# Substitutions in a nanobody against a DUF2007 protein

The target is a bacterial DUF2007 domain-containing protein.

Target sequence: MKRIFTGPSLEAKRLCAELMEIGIRPVERSDHNSSVMGGFTASIPDQVMLFITEEQFEKAAPIINAFMQEQQG

Starting nanobody, numbered sequentially along its chain: QVQLQESGGGLVQPGGSLRLSCAASGSSATIYLMGWYRQAPGKQREQVATILRSGTTNYADSVKGRFTISRDNAKNTVYLQMNSLKPEDTAVYYCNAQYIDDDDDAQQSWGQGTQVTVSS

Every structure and outcome here is a computer prediction rather than a measurement.

1. Is changing the binder's tyrosine 32 to phenylalanine and arginine 53 to asparagine an upgrade? Result: No, a large predicted downgrade from the starting design. Tyr32, in the CDR1 loop, hydrogen-bonds to target Glu54, while Arg53 in CDR2 forms a salt bridge with target Glu58. The substitutions remove the hydroxyl and the positive charge, and no reliable binding arrangement emerges.

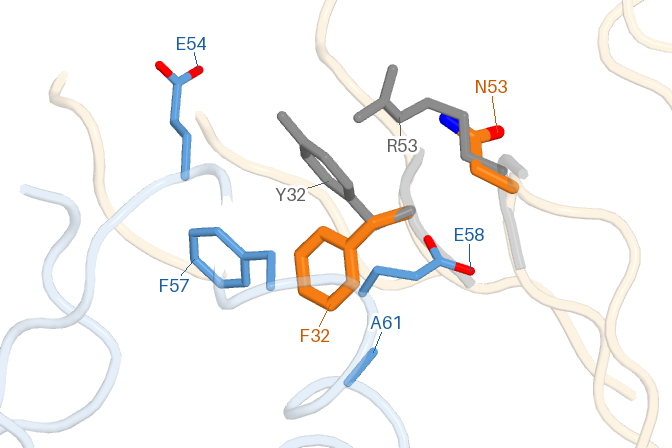
Binder tyrosine 32 to phenylalanine and arginine 53 to asparagine, with old side chains gray, new ones orange, and target Glu54, Phe57 and Glu58 blue. Dashes in these pictures mark polar contacts in a single prediction; a bond that most other predictions lack is treated as absent in the text.

2. Would tyrosine 32 to serine with aspartate 105 to tryptophan hurt the binder's grip? Result: Yes, predicted binding weakens sharply. Serine has a hydroxyl but lacks the ring that rests on target Glu54 and Phe57. In CDR3, tryptophan cannot reproduce Asp105's salt bridge to target Arg3. The complex is too uncertain to interpret further.

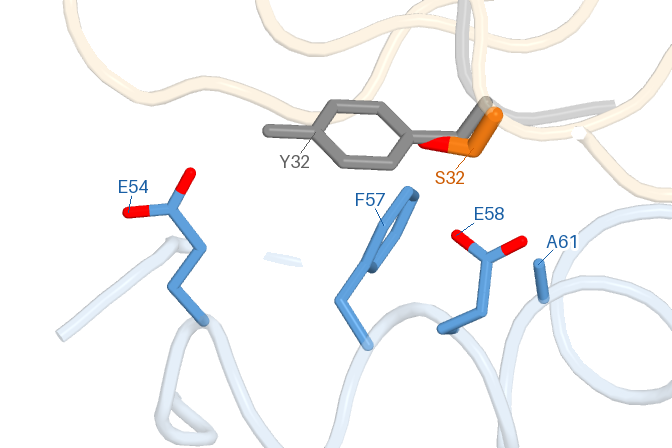
Binder tyrosine 32 to serine, with target Glu54 and Phe57.

3. What comes of glutamine 98 to arginine plus glutamine 108 to tryptophan? Result: A large reduction in predicted binding. Both CDR3 glutamines face the target's helix, Gln98 against Phe57, Ala61, Ile64 and Asn65, and Gln108 against Asn65 and Met68. The bulkier replacements may not fit, though there is no trustworthy structure to confirm it.

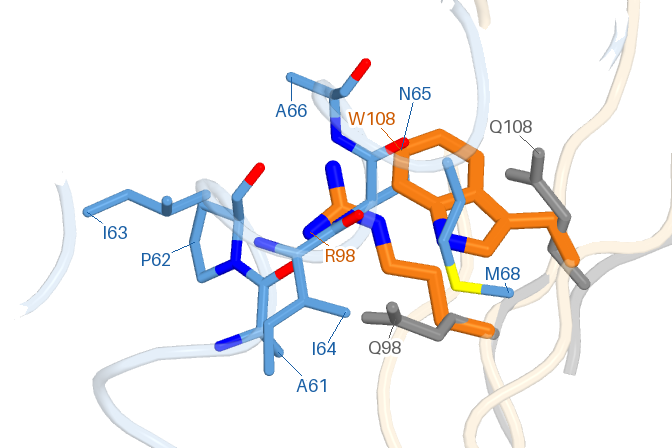
Binder glutamine 98 to arginine and glutamine 108 to tryptophan, overlaid on the earlier pose near target Ala61, Asn65 and Met68.

4. Do glutamine 98 to arginine and isoleucine 100 to threonine make a better binder? Result: No, a far poorer one is predicted. Binder Ile100 touches target Lys2 and Phe57, and threonine offers them less hydrocarbon. Arginine again brings a charge to a largely nonpolar patch, and again the nanobody finds no convincing placement.

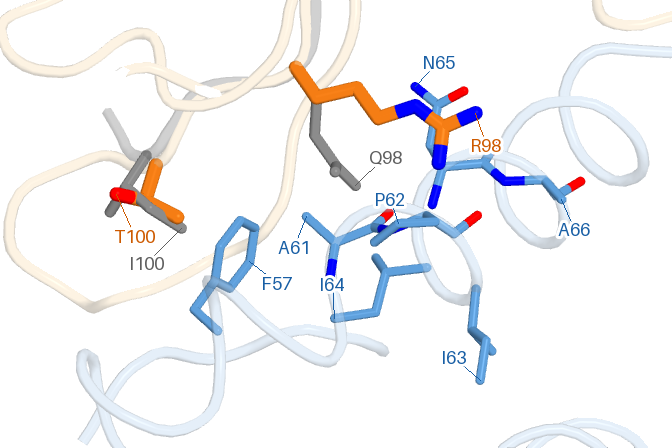
Binder glutamine 98 to arginine and isoleucine 100 to threonine, overlaid on the earlier pose near target Phe57, Ala61 and Ile64.

5. Should we expect better or worse binding from glutamine 98 to arginine with aspartate 104 to phenylalanine? Result: Worse; predicted binding drops. Binder Asp104 has a salt bridge to target Lys2 and a backbone hydrogen bond to Arg3. The variant docks differently, with Arg98 pairing with target Glu21 and Phe104 touching Ser9, Leu10 and Lys13. All three Arg98 candidates lose ground, suggesting that arginine suits the original patch poorly.

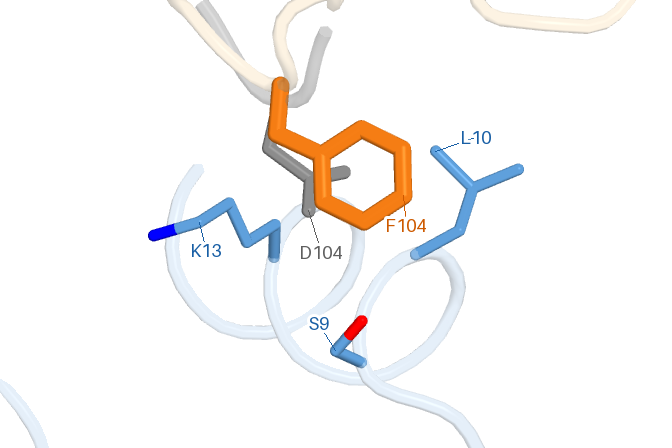
Binder aspartate 104 to phenylalanine, with the old binder overlaid on the new pose beside target Ser9, Leu10 and Lys13.

6. Is the combination of glutamine 98 to leucine, isoleucine 100 to leucine and aspartate 105 to tyrosine an upgrade? Result: Yes, a predicted upgrade, and it becomes the best design so far. Both leucines keep their predecessors' contacts, and Leu98 plausibly suits target Phe57, Ala61 and Ile64 better than a polar amide does. Tyr105 leans against target Arg3 in place of the salt bridge. The three share the credit.

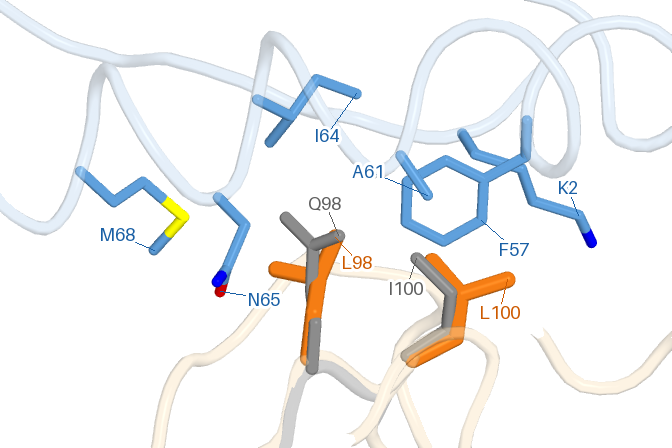
Binder glutamine 98 to leucine and isoleucine 100 to leucine, with target Lys2, Phe57, Ala61 and Ile64.

7. Would leucine 52 to asparagine and leucine 98 to tyrosine loosen the binder's hold? Result: Yes, predicted binding falls far below the best design so far. Leu52 in CDR2 covers target Glu58 and Pro62, and asparagine is more polar. Tyrosine may be too large for Leu98's place on the helix. No dependable complex is available to separate these explanations.

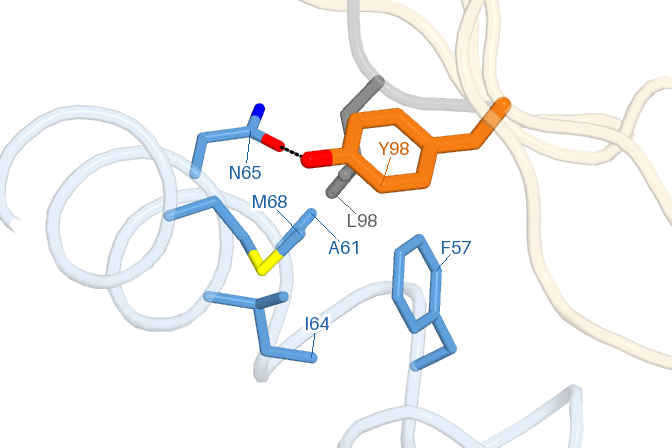
Binder leucine 98 to tyrosine, with target Phe57, Ala61, Ile64 and Asn65.

8. What is the effect of leucine 52 to lysine with aspartate 104 to tryptophan? Result: A reduction in predicted binding. Binder Lys52 still touches target Glu58 and Pro62 but gains no salt bridge. Trp104 keeps the contact with target Lys2 and the backbone bond to Arg3, yet gives up the charge pairing with Lys2, a likely cost.

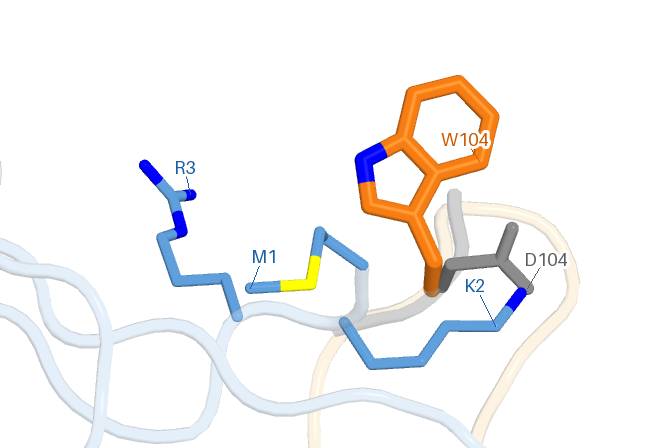
Binder aspartate 104 to tryptophan, with target Lys2 and Arg3.

9. Does alanine 29 to leucine with aspartate 102 to glutamate give a better binder? Result: Yes, it is predicted to be better, and both substitutions carry forward. Neither position, in CDR1 and CDR3 respectively, touches the target consistently before or after, so the contacts do not explain the gain.

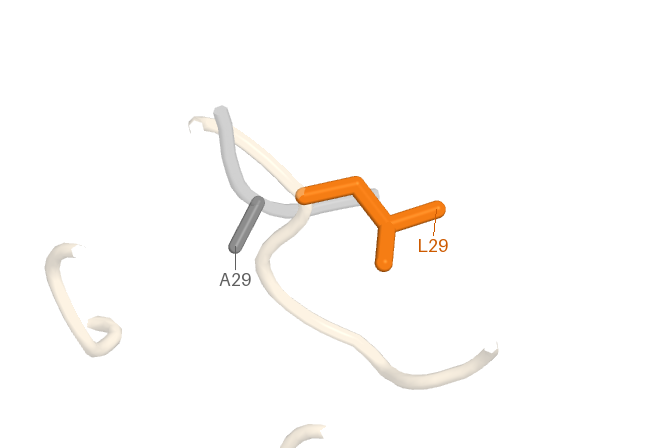
Binder alanine 29 to leucine, with no target residue close enough to draw.

10. Is binding better or worse with leucine 98 to phenylalanine, leucine 100 to tryptophan and tyrosine 105 to isoleucine? Result: Much worse, by prediction. Binder Phe98 adds a contact with target Met68, and Trp100 bonds to the backbone of Arg3. But Tyr105, in the best design so far, spans target Arg3, Ile4 and Phe5 and hydrogen-bonds to the backbone of Thr6, whereas isoleucine reaches only Arg3. That loss, or crowding by the new rings, may outweigh the additions.

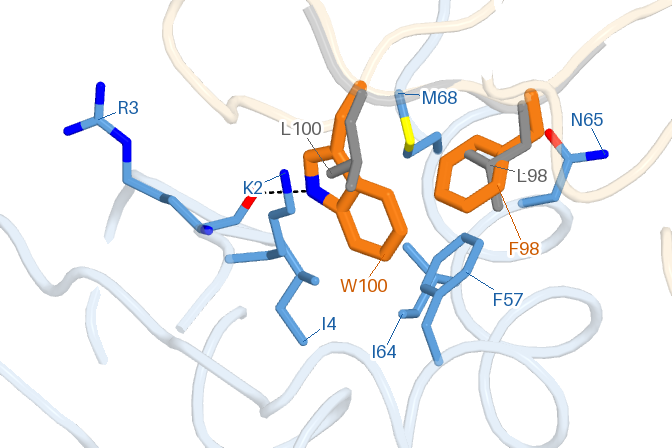
Binder leucine 98 to phenylalanine and leucine 100 to tryptophan, with target Arg3, Phe57 and Met68.

11. Is serine 54 to asparagine with alanine 106 to proline an upgrade? Result: No, a predicted downgrade. Binder Ser54 hydrogen-bonds to target Glu58, while asparagine makes no lasting contact. Pro106 still touches target Ile4 and Phe57, but proline has no backbone NH, and the backbone bonds from binder residues 106 and 104 to target Arg3 both disappear. New contacts elsewhere apparently fail to compensate.

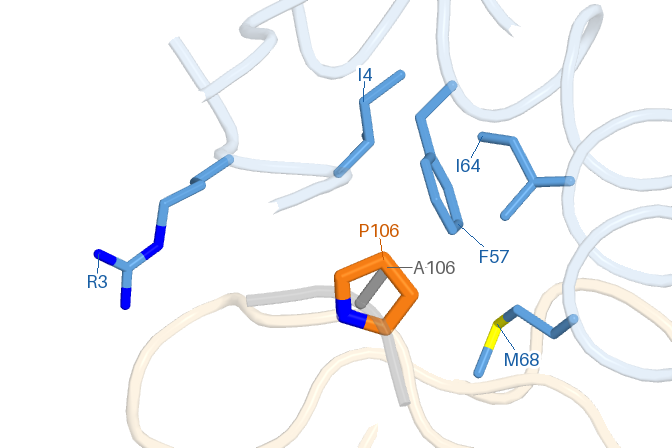
Binder alanine 106 to proline, with target Arg3, Ile4 and Phe57.

12. Would aspartate 104 to serine and tyrosine 105 to phenylalanine hurt the binder's grip? Result: Yes, predicted binding weakens greatly. Ser104 only grazes target Arg3, losing both the backbone bond and the Lys2 salt bridge. Phe105 lacks the hydroxyl to reach target Thr6 and keeps only its Arg3 contact. Together they appear to peel CDR3 from the target's first strand.

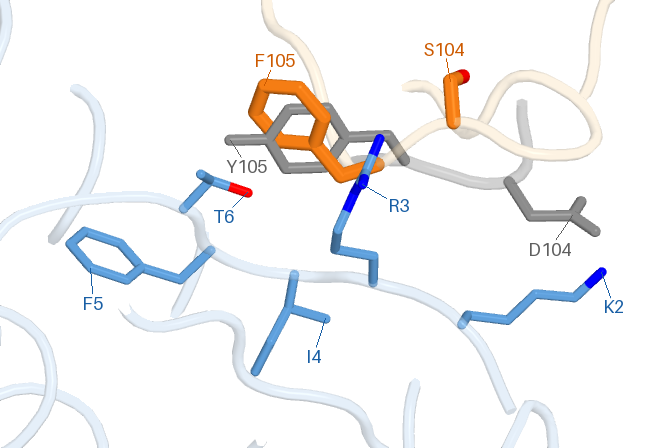
Binder aspartate 104 to serine and tyrosine 105 to phenylalanine, with target Lys2 through Thr6.

13. What follows from tyrosine 32 to leucine, leucine 98 to isoleucine and aspartate 104 to glutamate? Result: A large predicted reduction in binding. Binder Leu32 touches target Phe57 but cannot bond to Glu54. Ile98, branched closer to its backbone, contacts target Asn65 and Met68 and leaves Phe57, Ala61 and Ile64. Glu104 keeps the salt bridge to target Lys2 but loses the backbone bond to Arg3. Similar chemistry does not guarantee similar geometry.

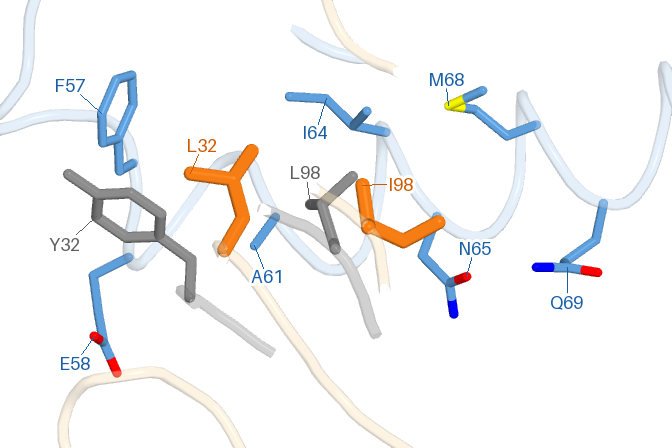
Binder tyrosine 32 to leucine and leucine 98 to isoleucine, with target Phe57, Ala61, Ile64 and Met68.

14. Do arginine 53 to leucine and aspartate 104 to threonine make a better binder? Result: No, a poorer one is predicted. By now binder Arg53 only brushes target Glu58, as does leucine. Thr104 retains the backbone bond to target Arg3 but loses the Lys2 salt bridge, and neighboring Tyr105 lets go of target Ile4 and Thr6. Position 104 looks the likelier cause.

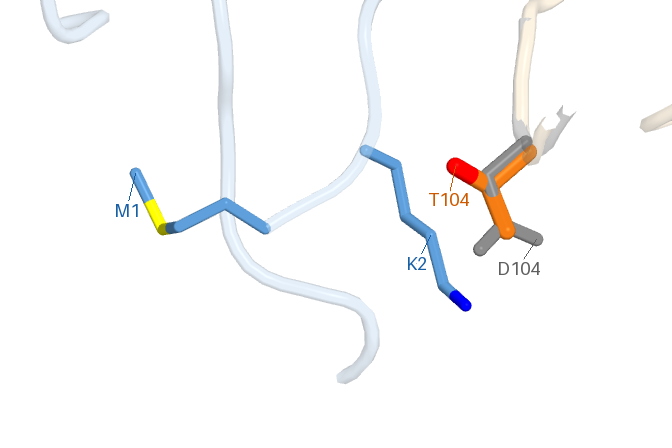
Binder aspartate 104 to threonine, with target Met1 and Lys2.

15. Should methionine 34 to phenylalanine with glutamine 108 to leucine bind better or worse? Result: Better; predicted binding improves, making this the best design so far. Binder residue 34, in CDR1, makes no consistent target contact either way. Leu108 trades glutamine's hydrogen bonds to target Asn65 for packing across Met68, Gln69 and Gln72, and framework Trp110 gains a bond to Gln72. Nonpolar coverage may suit this stretch of helix, although Phe34 could contribute indirectly.

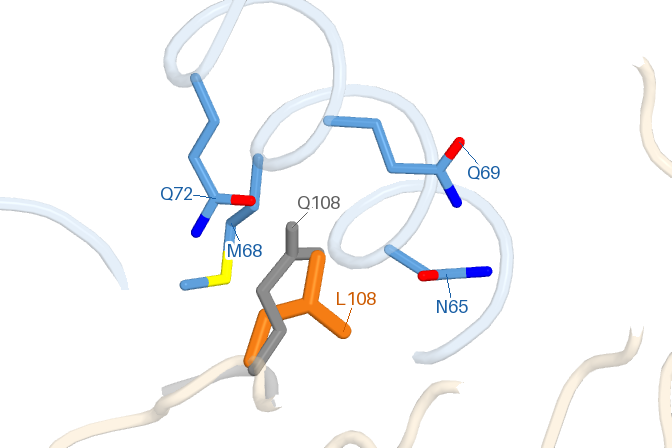
Binder glutamine 108 to leucine, with target Asn65, Met68, Gln69 and Gln72.

16. Is leucine 33 to serine with leucine 108 to asparagine an upgrade? Result: No, a predicted downgrade. Binder Leu33 covers target Ala61, Pro62 and Asn65, while serine scarcely reaches Asn65. Asn108 still touches target Met68 and hydrogen-bonds to Asn65 and Gln72, but those bonds seem not to repay the lost packing.

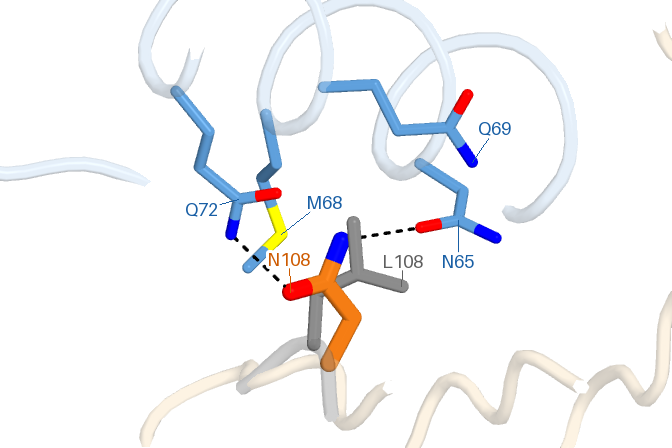
Binder leucine 108 to asparagine, with target Asn65, Met68 and Gln72.

17. Would leucine 100 to glutamate and aspartate 104 to glycine weaken the binder's hold? Result: Yes, the predicted loss is large. Glu100 takes over the salt bridge to target Lys2 but abandons Phe57. Gly104 hardly touches the strand, and binder Tyr105 slips off target Ile4 and Phe5. Relocating the charge does not appear to replace Asp104's anchoring.

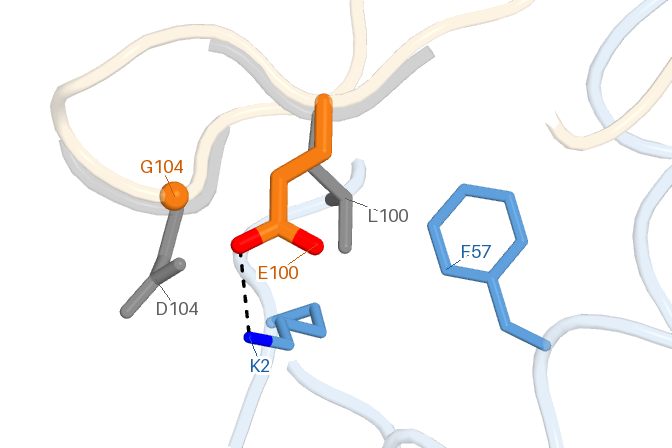
Binder leucine 100 to glutamate and aspartate 104 to glycine, with target Lys2 and Phe57.

18. What is the outcome of tyrosine 32 to phenylalanine, leucine 52 to tyrosine and leucine 100 to glutamate? Result: A steep reduction in predicted binding. Binder Phe32 loses the bond to target Glu54, and Glu100 again pairs with Lys2 while leaving Phe57. Tyr52 adds a contact with target Ala61, but binder Leu33 loses Pro62. An extra salt bridge is no rescue here, even with Asp104 present.

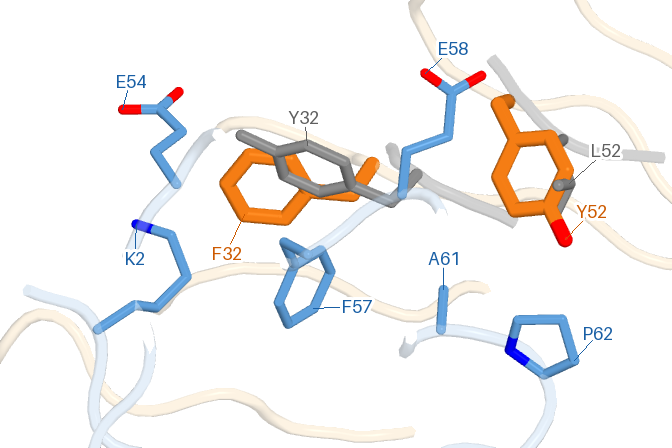
Binder tyrosine 32 to phenylalanine and leucine 52 to tyrosine, with target Glu54, Phe57, Ala61 and Pro62.

19. Do tyrosine 32 to threonine, alanine 106 to glycine and leucine 108 to serine give a better binder? Result: No, a far poorer one is predicted. Thr32 touches target Phe57 and Glu58 without bonding to Glu54. Gly106 preserves the backbone bond to target Arg3 but lacks the methyl group that meets Ile4 and Phe57. Ser108 only skims the helix. All three side chains shrink, probably leaving the interface underfilled.

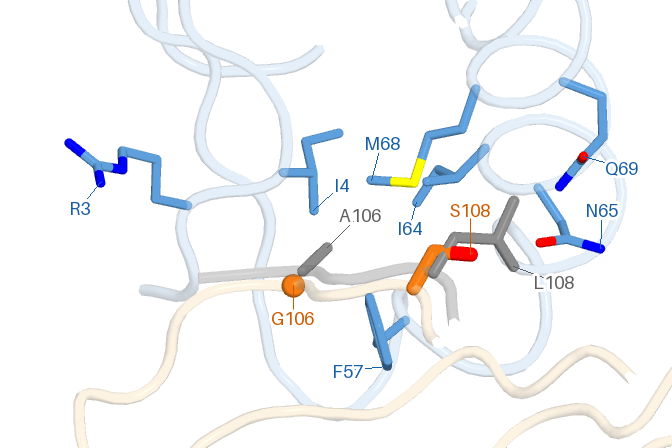
Binder alanine 106 to glycine and leucine 108 to serine, with target Arg3, Ile4, Phe57 and Met68.

The best design overall is candidate 15, with a confidently modelled interface and far better predicted binding than the start. It carries Leu29, Phe34, Leu98, Leu100, Glu102, Tyr105 and Leu108.

Final sequence: QVQLQESGGGLVQPGGSLRLSCAASGSSLTIYLFGWYRQAPGKQREQVATILRSGTTNYADSVKGRFTISRDNAKNTVYLQMNSLKPEDTAVYYCNALYLDEDDYAQLSWGQGTQVTVSS

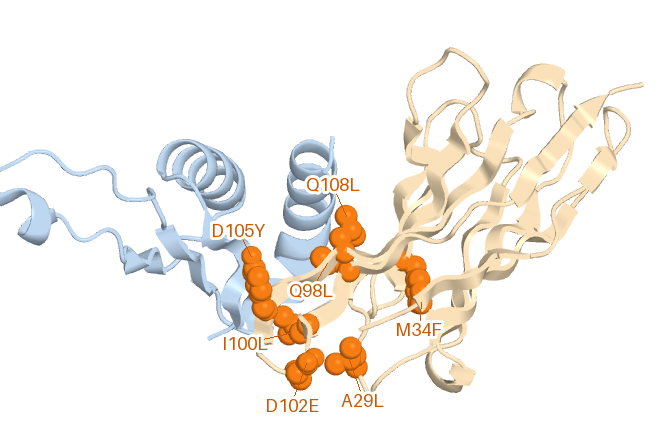
The final complex, with the target pale blue, the binder pale orange and substituted side chains as orange spheres.

The predictions favor a binder that holds both the target's first strand and its helix from Glu54 to Gln72. Along the strand, they favor aspartate at binder position 104 for target Lys2, tyrosine at 105 for Arg3 through Thr6, and alanine at 106 for Ile4 and nearby Phe57, with 104 and 106 both bonding to Arg3's backbone.

Along the helix, they favor medium-sized nonpolar side chains: binder leucines at 33 and 52 around target Pro62, at 98 and 100 around Phe57, and at 108 over Met68. Hydrogen bonds complete the interface, from binder Tyr32 to target Glu54, Ser54 to Glu58, Tyr37 and Asn96 to Asn65, and Trp110 to Gln72.

The predictions disfavor replacing binder Tyr32 or Asp104, putting charges or aromatic rings at 98 and 100, using proline or glycine at 106, and swapping the interface leucines for small polar residues. Because every candidate combines substitutions, each single-position preference remains an inference.